# Designing a minibinder against dCTP deaminase

The surface of dCTP deaminase covered by this binder was built mostly from strands and loops, with a little helix alongside. It mixed aromatic and aliphatic side chains with small polar ones, offering both nonpolar packing and hydrogen bonds. The binder was a helical miniprotein of 94 residues.

Target sequence: MLADSEILEYVRSGQLIVEGFKEENLTPNGYDLTIAELMIPALGMRVNSGSSKIPPLTWFLTGTEEVVDLPRHITGQLWIRTSWARKGILSSFGKVDAGFRGNLTLSAFNASSREIEVSVGDRFAQIAFIRVSREPEKSYQERSGNYQDERGITLEPRKKSL

Starting binder sequence: HEDDEDAEQLLEAFLQQFAQLFPDAGDPDDDDLEKFFDAFNFENISSEDLEKLFEKAFRFVKRNFKDKDSADYKQVIRFIEQFFKFLQFQFYNQ

Predicted complex (target, then binder):
Amino acid sequence: MLADSEILEYVRSGQLIVEGFKEENLTPNGYDLTIAELMIPALGMRVNSGSSKIPPLTWFLTGTEEVVDLPRHITGQLWIRTSWARKGILSSFGKVDAGFRGNLTLSAFNASSREIEVSVGDRFAQIAFIRVSREPEKSYQERSGNYQDERGITLEPRKKSL
Amino acid sequence: HEDDEDAEQLLEAFLQQFAQLFPDAGDPDDDDLEKFFDAFNFENISSEDLEKLFEKAFRFVKRNFKDKDSADYKQVIRFIEQFFKFLQFQFYNQ
């Protein structure tokens, strides 16, 4: 797992986080990702500024301000920040495959009995960067590529060219 | 009934985990989330099997609620729908 100084070295060389990086978002062994966009599909709601109240028992999506660009020897691991989990927000733990480039879409669920306010600009999730023991034979783009170069919140995977 | 036994066991585990994650006075933490996903094994289930599981969950709830116009019934149905969409997006749009 990379330390803050290692993350910073990669970023200064044009790797890991290539857009939206803020040094103040570094943690000892990760980086706090920021919300740029919110979507509540059940309400038909999509915003890129301000705050939204997530209804109880409701699925929602966030898109990150940061754009990641992972080299082939580094994967990412995502964690919802503890303050959100303590309010009753569920999110899955996700892997970001080596070679992935794009912003991140983070799926979450308000598991509480109350409205929870979420704002554009909030630090919602942390990414940790992990060196792989061996470079994959095929990168994200070569195997899947569904969300390669993703910008904004994406609900459906990119269709392959015919 | 025998071909539905595993689905009923998964539904019961789902409802038990749901009750633990939505306590009247408690907040869930990251360990509770991990236990929930492990108990359901959603990471290894296909999108089609997940859909079949939630269809069985809807049928189970519809059979066992006496008053389908009650707020409790409507809220449980809404919860199952929203939670299914959350899991479906989480595991099949990566």

All structures and effects described here came from a computer model and have not been checked by experiment. Each variant was made from, and compared with, the parent sequence, meaning the best design up to that point. The starting design had no reliably predicted position on the target.

## The middle of the binder's fourth helix

The first variant had alanine in place of Phe83, and predicted affinity fell. The edit cut an aromatic ring in helix 4 down to a methyl group. Neither version settled convincingly on the target, so contacts could not explain the drop, and phenylalanine stayed.

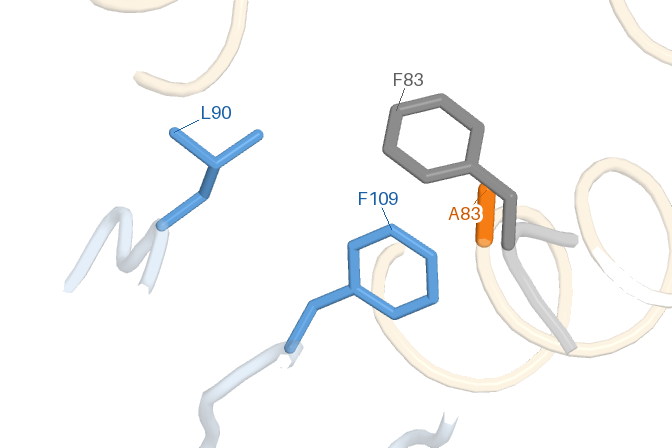
Alanine in place of binder Phe83 near target Leu90 and Phe109, with the old side chain gray, the new one orange and target residues blue. Each close-up shows one of several predicted models, with close polar atoms joined by dashes; the text follows the consensus of the predictions, so the two can differ.

Tyrosine in place of Arg78 raised predicted affinity sharply. The binder now took up a defined position, with Tyr78 resting against target Ala42 and hydrogen bonding to target Thr58. Tyrosine offers a flat nonpolar ring and a hydroxyl, a combination that probably suited this mixed patch better than a flexible, charged arginine. This variant became the parent sequence.

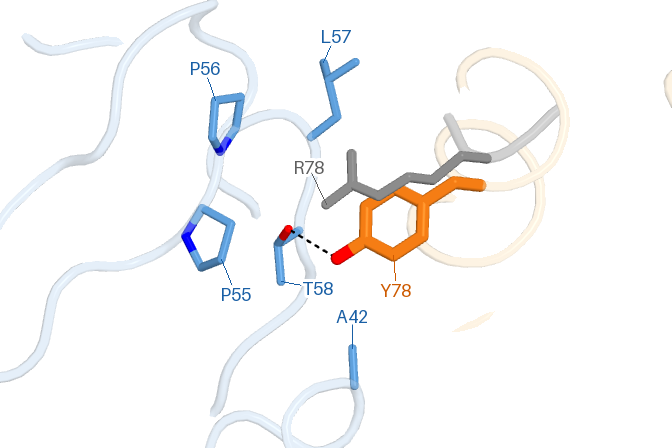
Tyrosine in place of binder Arg78, with target Ala42, Pro56, Leu57 and Thr58.

With leucine in place of Phe86, predicted affinity fell steeply. The phenylalanine, also in helix 4, had sat among target Trp59, Leu90, Ser91, Ser107, Ala108 and Phe109; with leucine, the model could no longer place the binder with confidence. Leucine is hydrophobic too, so the site seemed to need the size or flat shape of a ring. The edit was discarded.

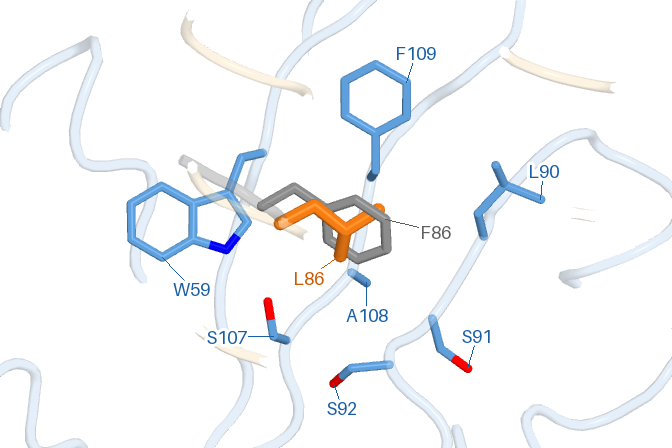
Leucine in place of binder Phe86, among target Trp59, Leu90, Ser107 and Phe109.

## The binder's amino terminus

Glycine in place of His1 left predicted affinity essentially unchanged. Neither residue made lasting contact with the target from this terminal loop, which likely explains the indifference. The parent sequence kept histidine.

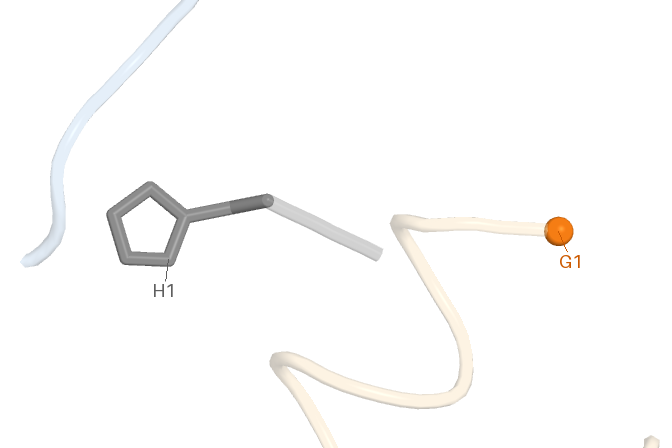
Glycine in place of binder His1, with the old binder laid onto the new pose and no target residue near enough to draw.

## Helices 3 and 4 of the binder

The next variant combined tyrosine in place of Phe79 with leucine in place of Gln90, and predicted affinity dropped a long way. Binder Phe79 had touched target Leu57 and Phe109, whereas tyrosine kept only Leu57. Binder Gln90 had lain against target Ser92 and Ser107, hydrogen bonding to the latter's side chain and backbone; leucine merely touched Ser92. Either a hydroxyl in a nonpolar spot or the loss of the amide could have been responsible, and neither edit was kept.

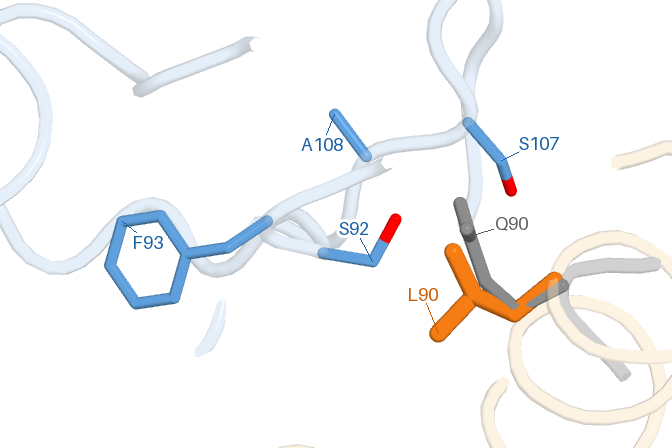
Leucine in place of binder Gln90, with target Ser92, Phe93, Ser107 and Ala108.

Predicted affinity rose with tyrosine in place of both Glu51 and Phe84. These positions, in helices 3 and 4 respectively, had made no stable target contact, but both tyrosines reached Leu162 at the end of the target chain. The binder also shifted, so that its Tyr78 packed against target Thr58 while its Leu21 left target Leu57. Rings against a leucine are a plausible source of gain, though the credit could not be divided. Both edits entered the parent sequence.

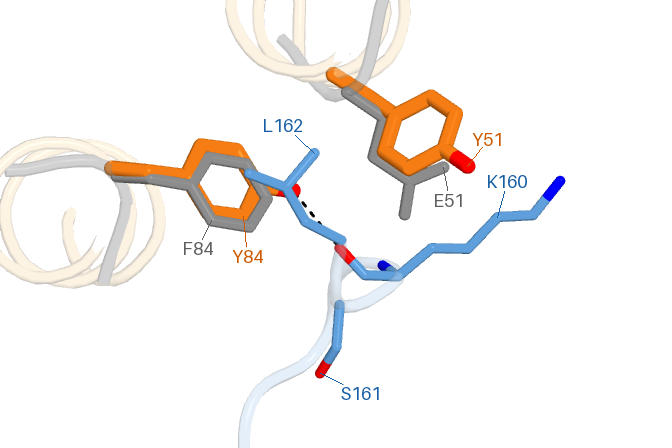
Tyrosines in place of binder Glu51 and Phe84, with target Lys160, Ser161 and Leu162.

## The target surface around Trp59 and Ser107

Glutamate in place of Phe86 brought a large fall in predicted affinity. The ring had been surrounded by target Trp59, Leu90, Phe109 and their small neighbours, and without it the binder had no dependable placement. A carboxylate would be costly to bury there, although leucine had already suggested that losing the ring was damaging even without a charge. The parent sequence stood.

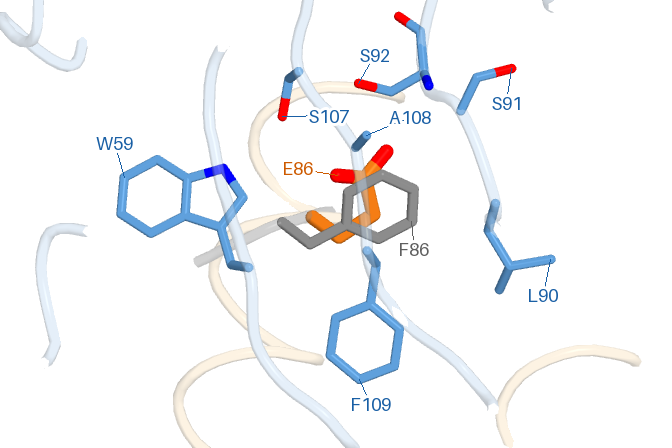
Glutamate in place of binder Phe86, laid onto the earlier pose, with target Trp59, Leu90, Ser107 and Phe109.

A variant with tryptophan in place of Phe86 and tyrosine in place of Phe89 showed a rise in predicted affinity. Binder Trp86 kept the packing against target Trp59, Leu90, Ser91, Ala108 and Phe109, gave up Ser92, and met Ser107 through a hydrogen bond. Binder Tyr89 stayed against target Trp59, Leu61 and Ser107, losing Thr105 but hydrogen bonding to the backbone of Thr154.

The binder moved as well: in helix 1, Leu10 reached target Ser92, and Gln17 and Leu21 reached target Leu57, while binder Tyr92 left target Pro157. Each edit preserved a ring and added a hydrogen bond donor, which probably suited a nonpolar patch with polar edges. The two were carried forward together, their separate effects unknown.

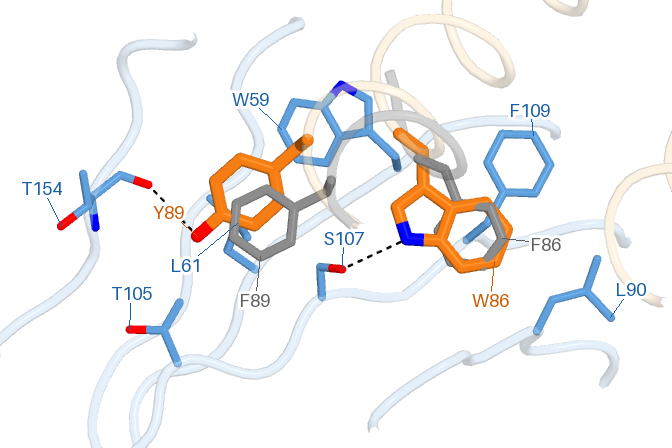
Tryptophan in place of binder Phe86 and tyrosine in place of Phe89, with target Trp59, Leu61, Leu90, Ser107, Phe109 and Thr154.

Valine in place of Tyr84, together with asparagine in place of Gln90, lowered predicted affinity greatly. Valine did not reach target Leu162 as tyrosine had. Asparagine still hydrogen bonded to target Ser92 and Ser107, but the bond to the Ser92 backbone gave way to one with its side chain, and binder Leu10 lost Ser92. Shortening either residue may have loosened the fit, and both edits were dropped.

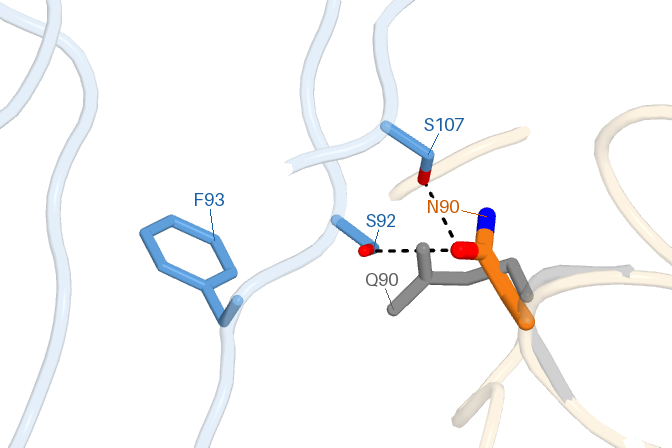
Asparagine in place of binder Gln90, with target Ser92, Phe93 and Ser107.

## Helix 1 and its neighbours in the binder

Predicted affinity fell with isoleucine in place of Leu21 and leucine in place of Phe58. Position 21 touched target Leu57 with either side chain, but position 58, in helix 3, lost its contact with target Leu162. The binder shifted, and its Tyr89 no longer bonded to the backbone of target Thr154. The contacts pointed more toward the missing ring, without isolating it. Neither edit was retained.

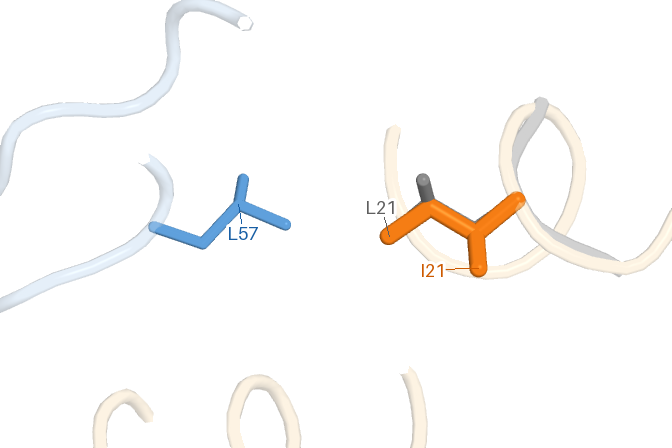
Isoleucine in place of binder Leu21, beside target Leu57.

Leucine in place of Asp6 and aspartate in place of Ala13 together caused a steep fall in predicted affinity. The original helix 1 residues had only grazed target Ser92 and Leu90, respectively, and their replacements made no persistent contact. Binder Trp86 gained packing on target Ser107, but binder Leu10 left Ser92, and binder Gln17 and Tyr78 left target Leu57. Aspartate favors helices less than alanine and would bring charge near a leucine, so it may have unsettled this side of the interface. The pair was set aside.

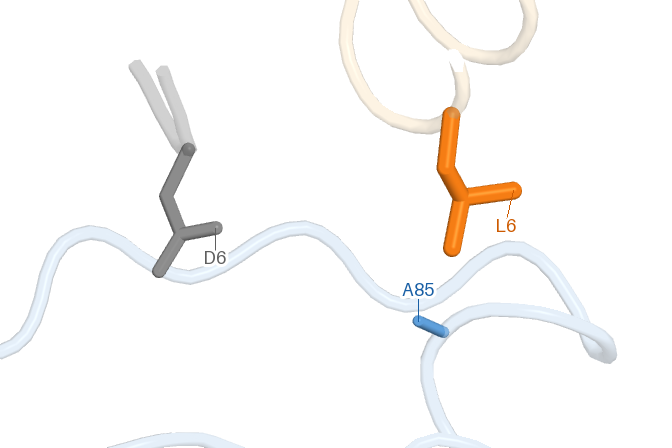
Leucine in place of binder Asp6, with the old binder laid onto the new pose and target Ala85 drawn.

## The target's tail and the serine patch

With histidine in place of Glu2 and tryptophan in place of Tyr84, predicted affinity fell heavily. Position 2 stayed clear of the target either way, while tryptophan failed to keep tyrosine's contact with target Leu162. Binder Asn93 gained packing and a hydrogen bond with target Tyr147, evidently without compensating. A larger ring may have fitted position 84 poorly, though an effect of His2 could not be excluded. The parent sequence was unchanged.

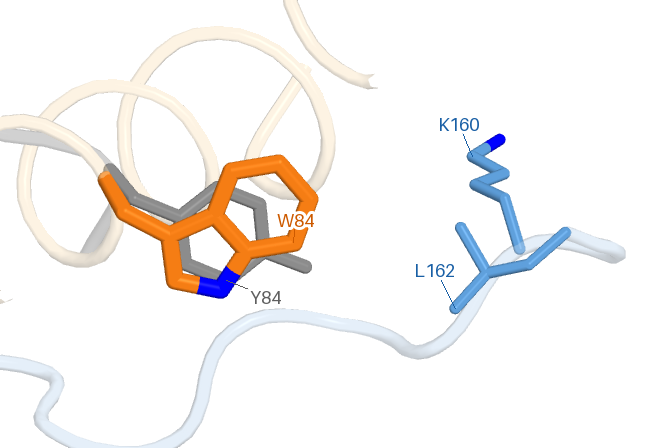
Tryptophan in place of binder Tyr84, with target Lys160 and Leu162.

Another variant carried phenylalanine in place of Tyr84 and leucine in place of Gln90, and predicted affinity dropped markedly. Phenylalanine lost target Leu162, and leucine touched target Ser92 without glutamine's hydrogen bonds to Ser92 and Ser107. Binder Leu10, Gln17 and Tyr78 also lost packing, although binder Asn93 bonded to target Tyr147 and the Leu155 backbone. Both edits removed polar groups, so either could have mattered, and neither was adopted.

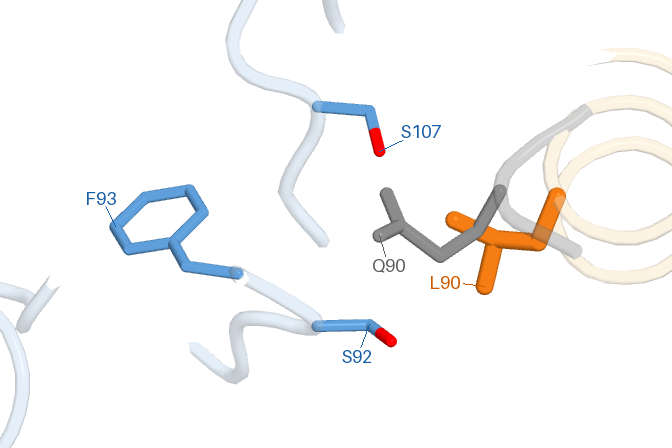
Leucine in place of binder Gln90, beside target Ser92, Phe93 and Ser107.

Serine in place of Trp86 sent predicted affinity far down. Tryptophan had filled the space among target Trp59, Leu90 and Phe109 and bonded to Ser107; with serine, the binder's placement became uncertain. A hydroxyl can form a hydrogen bond, but presumably could not replace the buried aromatic surface. Tryptophan stayed.

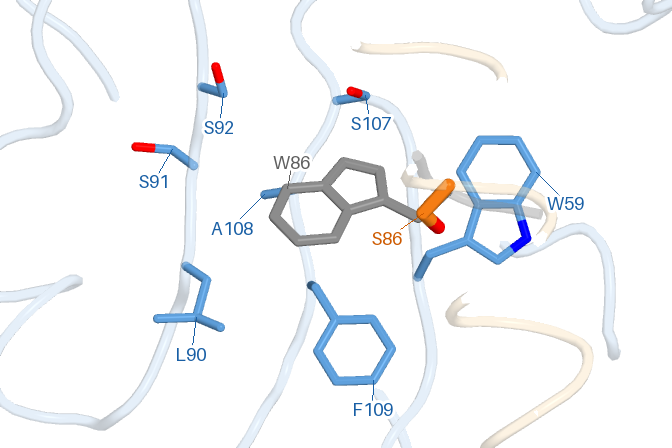
Serine in place of binder Trp86, laid onto the earlier pose, with target Trp59, Leu90, Ser107 and Phe109.

## The binder's third helix

Phenylalanine in place of Tyr51, paired with glutamate in place of Phe54, produced a large fall in predicted affinity. Position 51 lost target Leu162, while position 54 had no stable target contact before or after. The binder shifted: its Leu10 moved from target Ser92 to Leu90, its Trp86 packed on target Ser107, and its Tyr78 left target Leu57. The charge at position 54 may have disturbed the binder's own packing, or the hydroxyl at 51 may have mattered. Both edits were rejected.

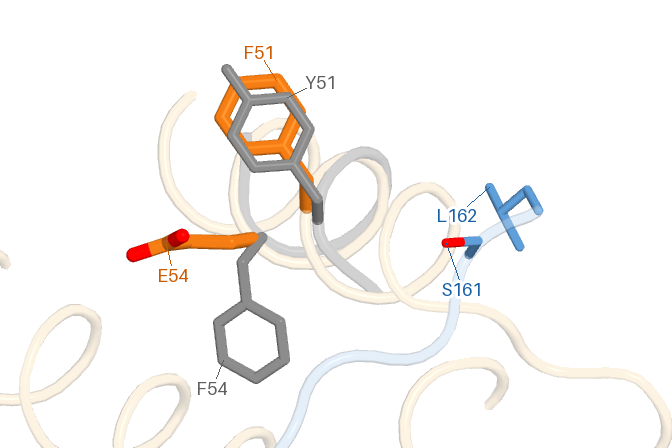
Phenylalanine in place of binder Tyr51 and glutamate in place of Phe54, with target Ser161 and Leu162.

Phenylalanine in place of Leu53 raised predicted affinity. Neither side chain made lasting contact with the target, so the interface offered no explanation; better packing within the binder was one possibility. The edit was kept.

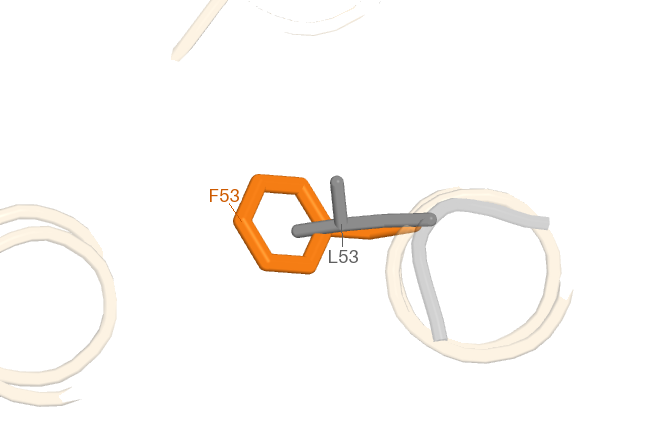
Phenylalanine in place of binder Leu53, with no target residue near enough to draw.

## The interface as a whole

That last variant was the best overall, with a confidently modelled interface and a predicted affinity far above the start. It carried Tyr51, Phe53, Tyr78, Tyr84, Trp86 and Tyr89 as its edits.

Final binder sequence: HEDDEDAEQLLEAFLQQFAQLFPDAGDPDDDDLEKFFDAFNFENISSEDLYKFFEKAFRFVKRNFKDKDSADYKQVIYFIEQFYKWLQYQFYNQ

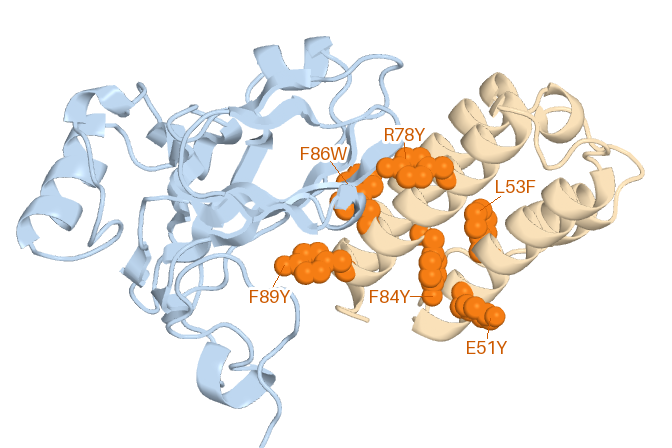
The final complex, with the target pale blue, the binder pale orange and side chains that differ from the start as orange spheres.

The predictions favored an interface carried by binder helix 4, with a large aromatic residue at position 86 amid target Trp59, Leu90 and Phe109. Tryptophan there also bonded to Ser107, whereas leucine, glutamate and serine each cost the binder its defined position. Tyrosine was favored at 78, against target Leu57 and Thr58, and the best design had another at 89, against target Trp59, Leu61 and Ser107.

Around these, binder Phe79 and Phe83 covered target Phe109, binder Gln82 bonded to the backbone of target Trp59, and binder Gln90 bonded to target Ser92 and Ser107. Helix 1 added Leu10 against target Ser92, and Gln17 and Leu21 against target Leu57.

The predictions also favored keeping glutamine at 90 and tyrosine at 51 and 84, and avoiding acidic residues at 13 and 54, although all this evidence came from paired edits. The contacts with target Leu162 and Thr154 were absent from the final model, making them less dependable goals. Above all, the modelled target favored aromatic rings on its nonpolar patch, with hydroxyls and amides meeting the nearby serines, threonine and backbone.